# Exploring a minibinder's interface with ribosomal protein uS8

The target is bacterial uS8, an RNA-binding protein of the small ribosomal subunit.

Target sequence: MLTRIRNATQALHPETRMPSSKLKEGIARILADEGYVDSYEVKDAEVGKELVVRLRYDGREPVIKGLRRISKPGRRVYKGADEIGRVRGGLGIAIVSTSSGLMTDREARRRHVGGEILCEVW

The starting design, a helical minibinder of 69 residues: WEEEEEIRAAAVRVNDLARDLVEGRGVTEDEFEEALRVLRRRSPKAFREAAQSPPVRAYLDQVARAAAQ

A model of the two together, with the target as the first chain:
């Protein structure tokens, strides 16, 4: 997901598509809610579901400047609520998987919940 | 014209909060983060400009210096 978004924004594509999953849908929701992407849509495909993410630009400048995967299958990263830091001093976000669902680093701190740090966006 | 006024107010709030954070004037980083989110949602252009503004750069430099210690 993150590599497809990065490549599409660098090529100035209006959208990117991928096989959908609940995790990818949740990440797309947060990116839209935070203003990093214009919108997303989940469509039925012949096999499973397709996630379509409409990318956001200011002229030729992508709103998403960077993306970084944090937690990986071989090296998971978990943080308690008081250990969740800020991305770029607050200019970016982290997406956190918690027992209450996916949320931003800010929301996780506000709710006093910890979780798995999935990625950072700026 | 009403949307432009809201964008301007959001940008001003970001700059004011950044200044206050640098000077330690009783505002929280959470308030700054929310102001940034609101500005990004309303205008990516204004967000990019605010992120490069002197008050925001001063705050980010302070944060970077603290992290390097």
């Amino acid at each position: 997901m993150l590599t497809r978004i990065r490549n599409a924004t660098q090529a100035l594509h209006p959208e990117t598509r991928m096989p959908s999953s609940k995790l990818k849908e949740g990440i797309a929701r947060i990116l839209a809610d935070e203003g990093y992407v214009d919108s997303y849509e989940v469509k039925d495909a012949e096999v499973g579901k397709e996630l379509v993410v409409r990318l956001r630009y200011d002229g030729r400048e992508p709103v998403i400047k960077g993306l970084r995967r944090i937690s990986k299958p071989g090296r998971r990263v978990y943080k308690g609520a008081d250990e969740i830091g800020r991305v770029r001093g607050g200019l970016g976000i982290a997406i956190v998987s918690t027992s209450s669902g996916l949320m931003t680093d800010r929301e996780a701190r506000r709710r006093h919940v910890g979780g798995e740090i999935l990625c950072e966006v700026w | 014209w009403e949307e432009e006024e809201e964008i301007r107010a959001a940008a001003v709030r970001v700059n004011d909060l950044a200044r206050d954070l640098v000077e330690g004037r009783g505002v929280t980083e959470d308030e700054f983060e929310e102001a940034l989110r609101v500005l990004r949602r309303r205008s990516p252009k204004a967000f990019r400009e605010a992120a490069q503004s002197p008050p925001v750069r001063a705050y980010l430099d302070q944060v970077a210096r603290a992290a390097a210690q």

The site on the target includes a basic patch (R86, R106, R109), acidic residues (D33, E34, D58) and a loop carrying G89, G90 and L91. From here on, residues belong to the binder unless marked as the target's.

All structures and binding outcomes here are computer predictions, not measurements. Each mutant is compared with its parent sequence, the best design so far.

## E33A

E33, in helix 2, forms salt bridges with target R86 and R109 but lies near the target's acidic D105. Would you expect E33A to bind more strongly or more weakly?

Result: More weakly, the prediction says. Alanine only grazes the target. D30 switches to bridging target R86 and R109, apparently without making up the loss.

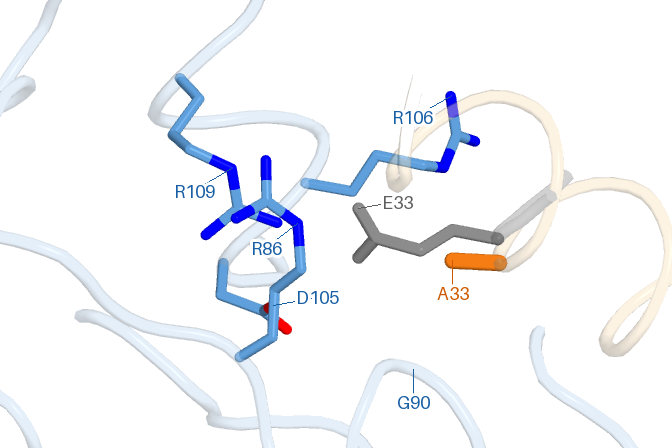
E33A near target R86, D105 and R109, with the old side chain gray, the new one orange and target residues blue. In every panel, a dashed line is a polar contact in that particular model; the text follows the consensus of the predictions, so the two can differ.

## E33R+F47Y+R48A

E33 faces the basic patch, while in helix 3, F47 rests on target L91 and R48 pairs with target D58. Does replacing all three reduce predicted affinity?

Result: Yes, sharply. No reliable bound arrangement emerges. Placing arginine among the target's arginines is a plausible cause, though the other substitutions may contribute.

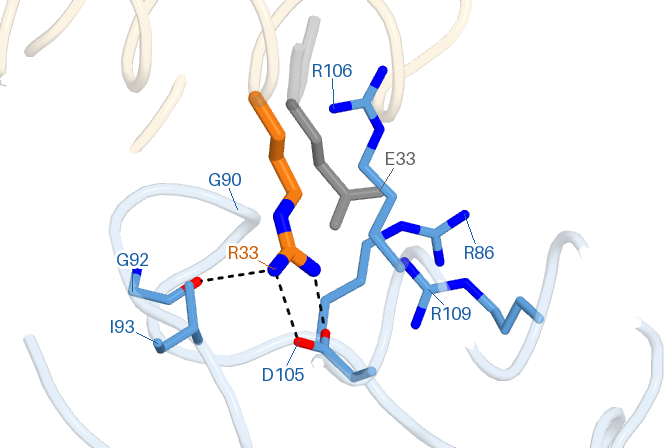
E33R with target R86, R106 and R109.

## E2P+E33A+K45R

E2, in helix 1, has no lasting target contact, E33 bridges to the basic patch, and K45, in helix 3, touches target D58. Would this trio be a step backward?

Result: No, a predicted step forward, and it becomes the parent sequence. A33 sits against target G90, R45 touches target D58, and D30 again bridges target R86 and R109. Since E33A alone loses, the gain presumably needs E2P, K45R or both.

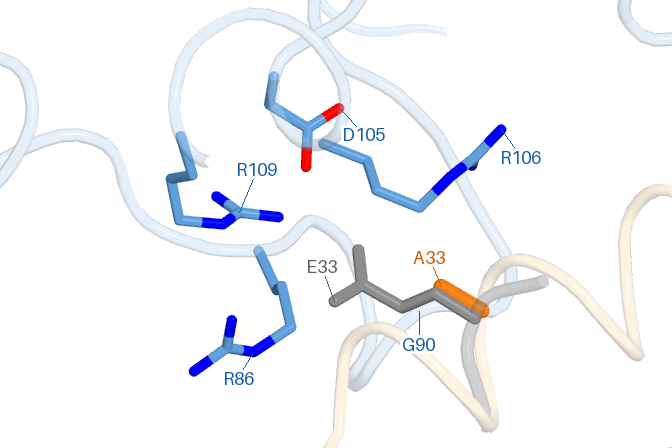
E33A with target R86, G90 and R109.

## L36H

L36, in helix 2, lies against target G90 and L91. Would L36H outcompete the parent sequence?

Result: No, it is predicted to lose. Histidine keeps target L91 but leaves target G90 to F32. A polar ring probably suits this nonpolar spot less well.

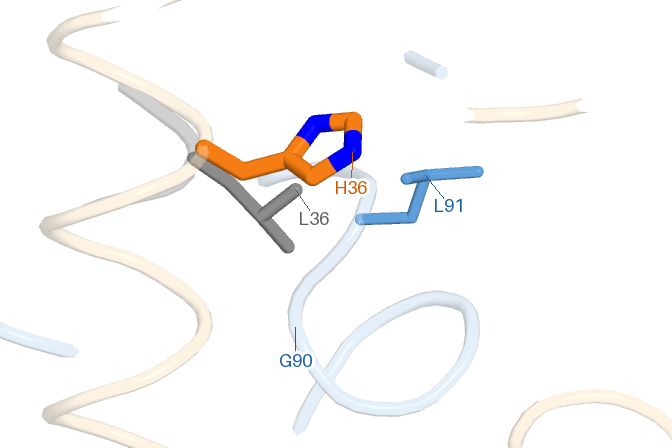
L36H with target G90 and L91.

## D30W

D30, in helix 2, bridges target R86 and R109 and touches target R106. Would you expect a stronger or weaker binder from D30W?

Result: Weaker, as modelled. Tryptophan lies across target R106, E107 and R110, but that packing apparently cannot replace the charge pairing.

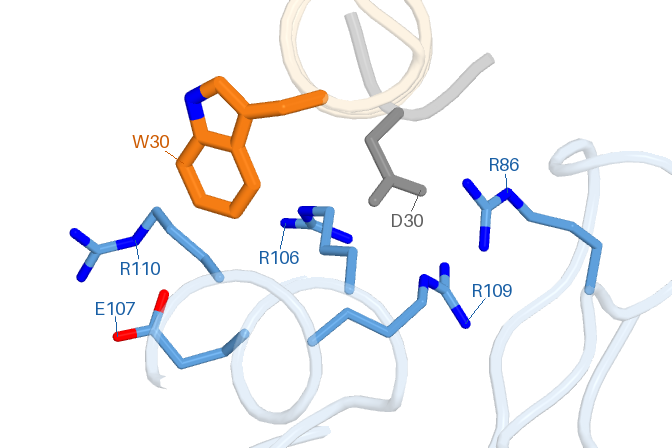
D30W with target R86, R106, R109 and R110.

## P2V

P2 sits at the start of helix 1, with no persistent target contact. Does P2V reduce predicted affinity?

Result: Yes, computed affinity falls. Valine does not engage the target either, and the contacts do not explain the drop. Proline often suits a helix's first turn, so the effect may lie in the binder's own fold.

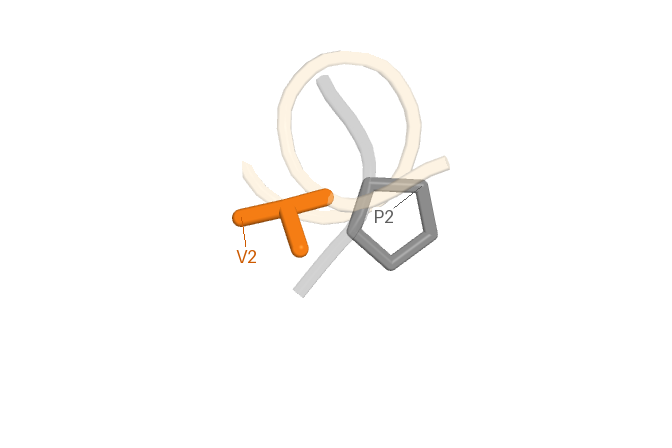
P2V, with no target residue close enough to draw.

## E34D+R45K+F47L

E34, in helix 2, pairs with target R106, R45 touches target D58, and F47 meets target L91. Would these conservative substitutions set the binder back?

Result: Yes, predicted binding worsens. D34 and K45 keep their partners, but L47 hardly reaches target L91. Reduced nonpolar packing is a possible reason, though no substitution is isolated here.

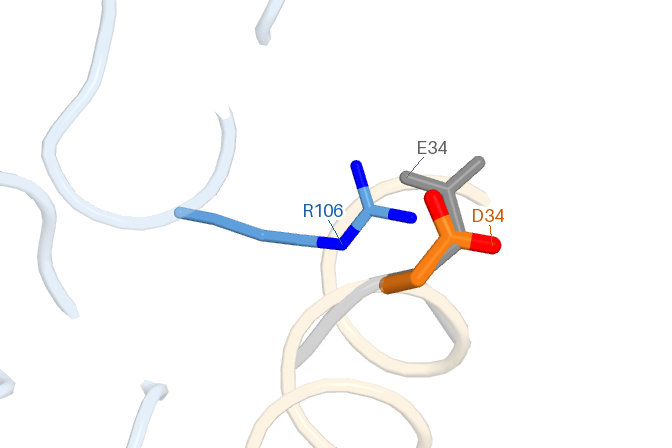
E34D with target R106.

## E34Q+R37K+F47V

E34 pairs with target R106, and F47 contacts target L91. R37, in helix 2, bridges target E34 and hydrogen-bonds to the backbone of target D33. Would this mutant beat the parent sequence?

Result: No, it is predicted to lose heavily. Q34 trades a salt bridge for a hydrogen bond, K37 keeps its bridge but drops the backbone bond, and V47 loses steady contact. These losses probably add up.

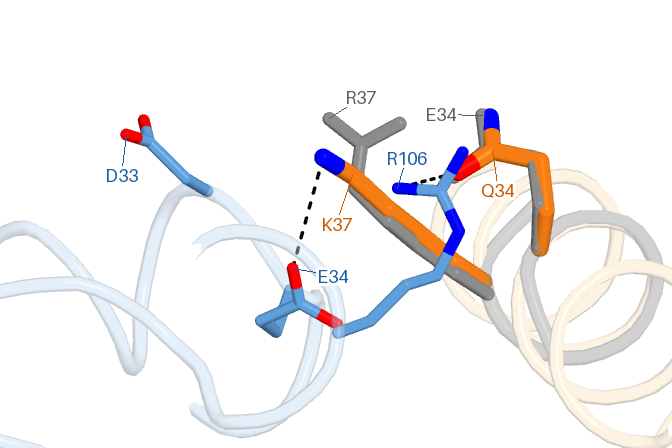
R37K and E34Q with target D33, E34 and R106.

## A33N+R37H+R42E

Along helix 2, A33 touches target G90, R37 holds target D33 and E34, and R42 brushes target R56. Would you expect these substitutions to strengthen or weaken binding?

Result: Weaken it, by prediction. N33 and E42 make only glancing contacts, while H37 hydrogen-bonds to target E34 without a salt bridge. Losing arginine's charge and reach may be part of the cost.

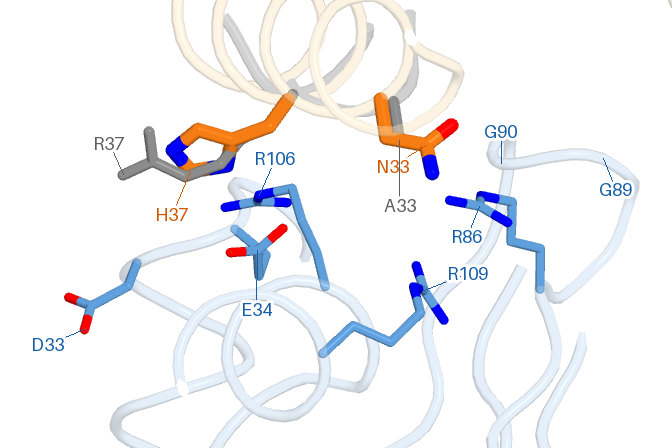
R37H and A33N with target D33, E34, G90 and R106.

## L36V

L36 spans target G90 and L91. Does shortening it to valine reduce predicted affinity?

Result: No, computed affinity rises, and L36V joins the parent sequence. V36 keeps target L91, F32 settles against target G90 and L91, and F47 reaches target V63. L36H produces some of the same shifts, so the advantage may come from staying nonpolar while letting F32 reach target L91.

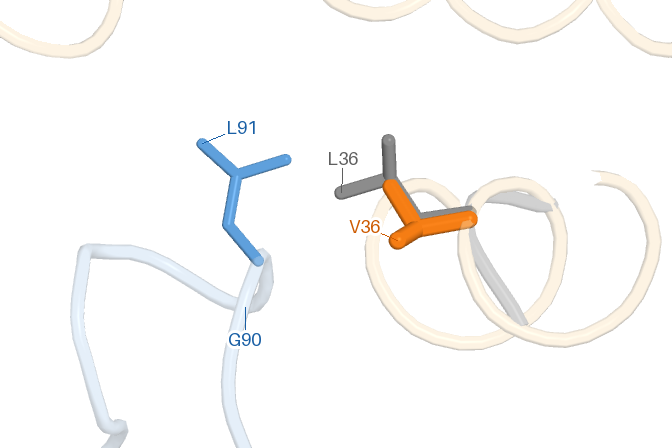
L36V with target G90 and L91.

## P44Y

P44, early in helix 3, nestles against target R56, Y57, D58 and V63. Would P44Y be a step backward?

Result: Yes, predicted binding worsens greatly. Tyrosine retains only target D58 and V63, and F32, R40 and F47 all lose contacts. The bulky ring probably disturbs how the binder seats.

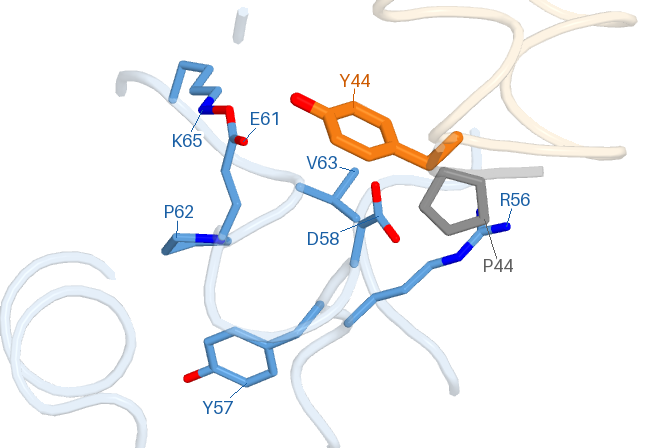
P44Y with target R56, Y57, D58 and V63.

## R48Q+Y59F+L60F

R48 bridges target D58. In helix 4, Y59 hydrogen-bonds to the backbone of target G89, and L60 touches target L91. Would this mutant outcompete the parent sequence?

Result: No, it is predicted to fall far behind. Q48 exchanges its salt bridge for a bond to the backbone of target P62, F59 lacks the hydrogen-bonding hydroxyl, and F60 moves to target R88. A poorer fit along the target's loop may contribute.

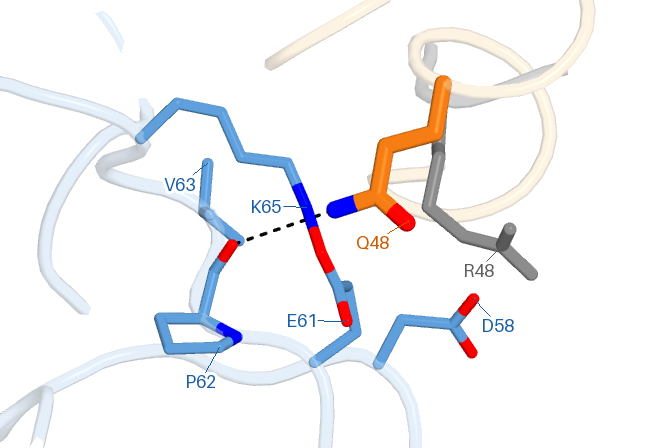
R48Q with target D58, E61 and P62.

## W1S

W1, at the binder's N-terminus, makes no sustained target contact. Would you expect W1S to give a stronger or weaker binder?

Result: Stronger, as computed, and this becomes the parent sequence. Serine makes no sustained contact either, so the interface offers no explanation.

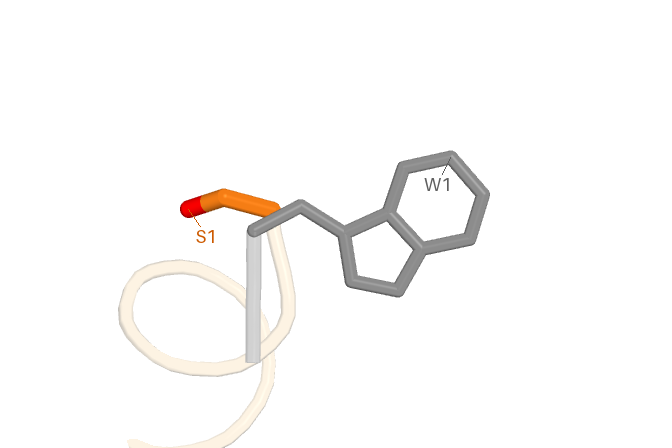
W1S, with no target residue close enough to draw.

## P44Y with S1 in place

In this parent sequence, P44 contacts target R56, D58 and V63. Does P44Y reduce predicted affinity here?

Result: Yes, steeply again. Tyrosine loses target R56, while F32 and R40 give up some packing. The repeat supports the idea that this position has little room.

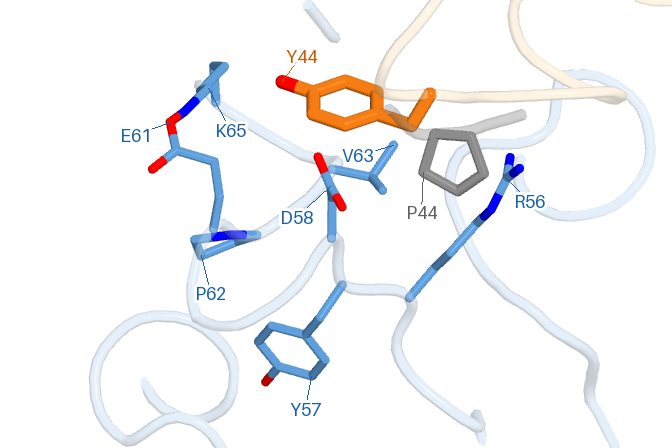
P44Y with target R56, D58 and V63.

## R40Y+R41N+R48V

R40, in helix 2, bridges target E34 and hydrogen-bonds to target Y36 and the backbones of target E34 and L91. R41 bonds to the backbone of target D33, and R48 pairs with target D58. Would replacing these arginines be a setback?

Result: Yes, a large one for predicted binding. The binder has no dependable placement on the target. Dismantling R40's network is a likely contributor, but it is not tested alone.

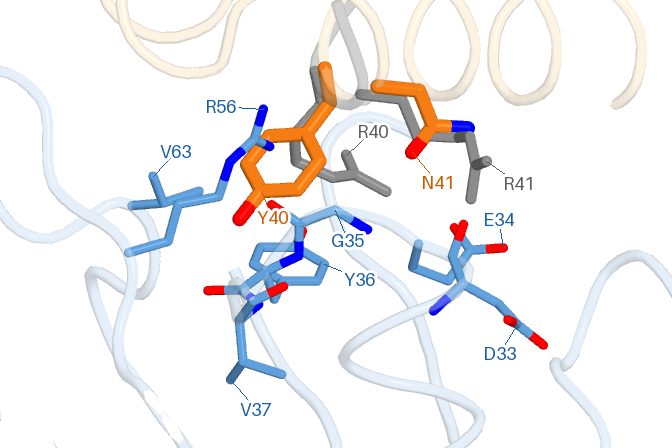
R40Y and R41N, laid onto the parent sequence's pose, with target D33, E34, Y36 and R56.

## F32L+V36L+R48E

F32, in helix 2, covers target G90 and L91, V36 touches target L91, and R48 bridges target D58. Would this mutant outcompete the parent sequence?

Result: Plausibly not; they are predicted to be evenly matched, and the parent sequence stays. L32 loses steady contact, but L36 covers target G90 and L91, perhaps compensating. E48 merely skims target K65, suggesting that R48's salt bridge is dispensable in this combination.

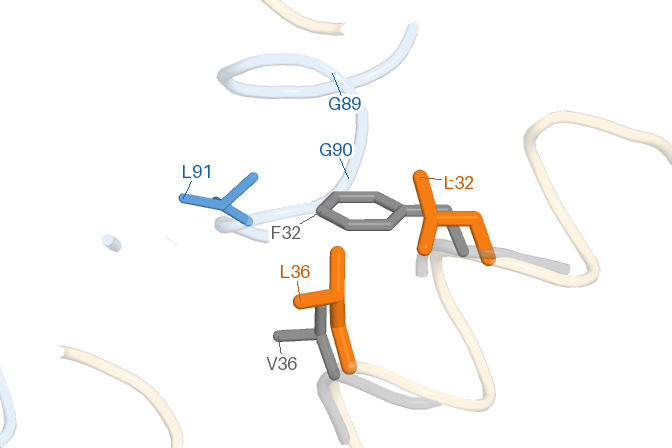
V36L and F32L with target G89, G90 and L91.

## The design with W1S+E2P+E33A+L36V+K45R

The best design carries these five substitutions. It is predicted to bind far better than the starting design, with a confidently modelled interface.

Final sequence: SPEEEEIRAAAVRVNDLARDLVEGRGVTEDEFAEAVRVLRRRSPRAFREAAQSPPVRAYLDQVARAAAQ

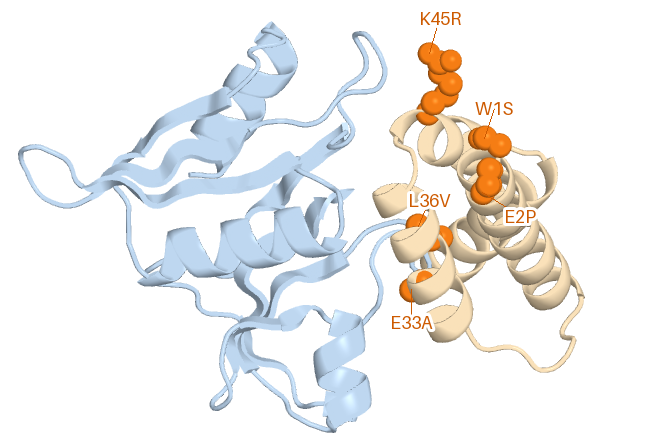
The final complex, with the target pale blue, the binder pale orange and side chains that differ from the start as orange spheres.

## What uS8 wants from a binder

The predictions favor a helix 2 that complements the target's charges. Acidic E29, D30 and E34 face target R86, R106 and R109, while R37, R40 and R41 reach target D33 and E34, including their backbones. Alanine at position 33 is favored only alongside E2P+K45R.

Around target G89, G90 and L91, they favor nonpolar packing from F32, V36 and L60, with a hydrogen bond from Y59. In helix 3, the preferred arrangement has compact P44 and aromatic F47 against target V63, and R45 beside target D58. Serine and proline are favored at positions 1 and 2, for reasons the contacts do not reveal.

The predictions argue against tyrosine at position 44, histidine at 36 and tryptophan at 30. With less certainty, since the evidence comes from combined substitutions, they also discourage placing a positive charge at 33, shrinking F47, or replacing R37, R40 and R41.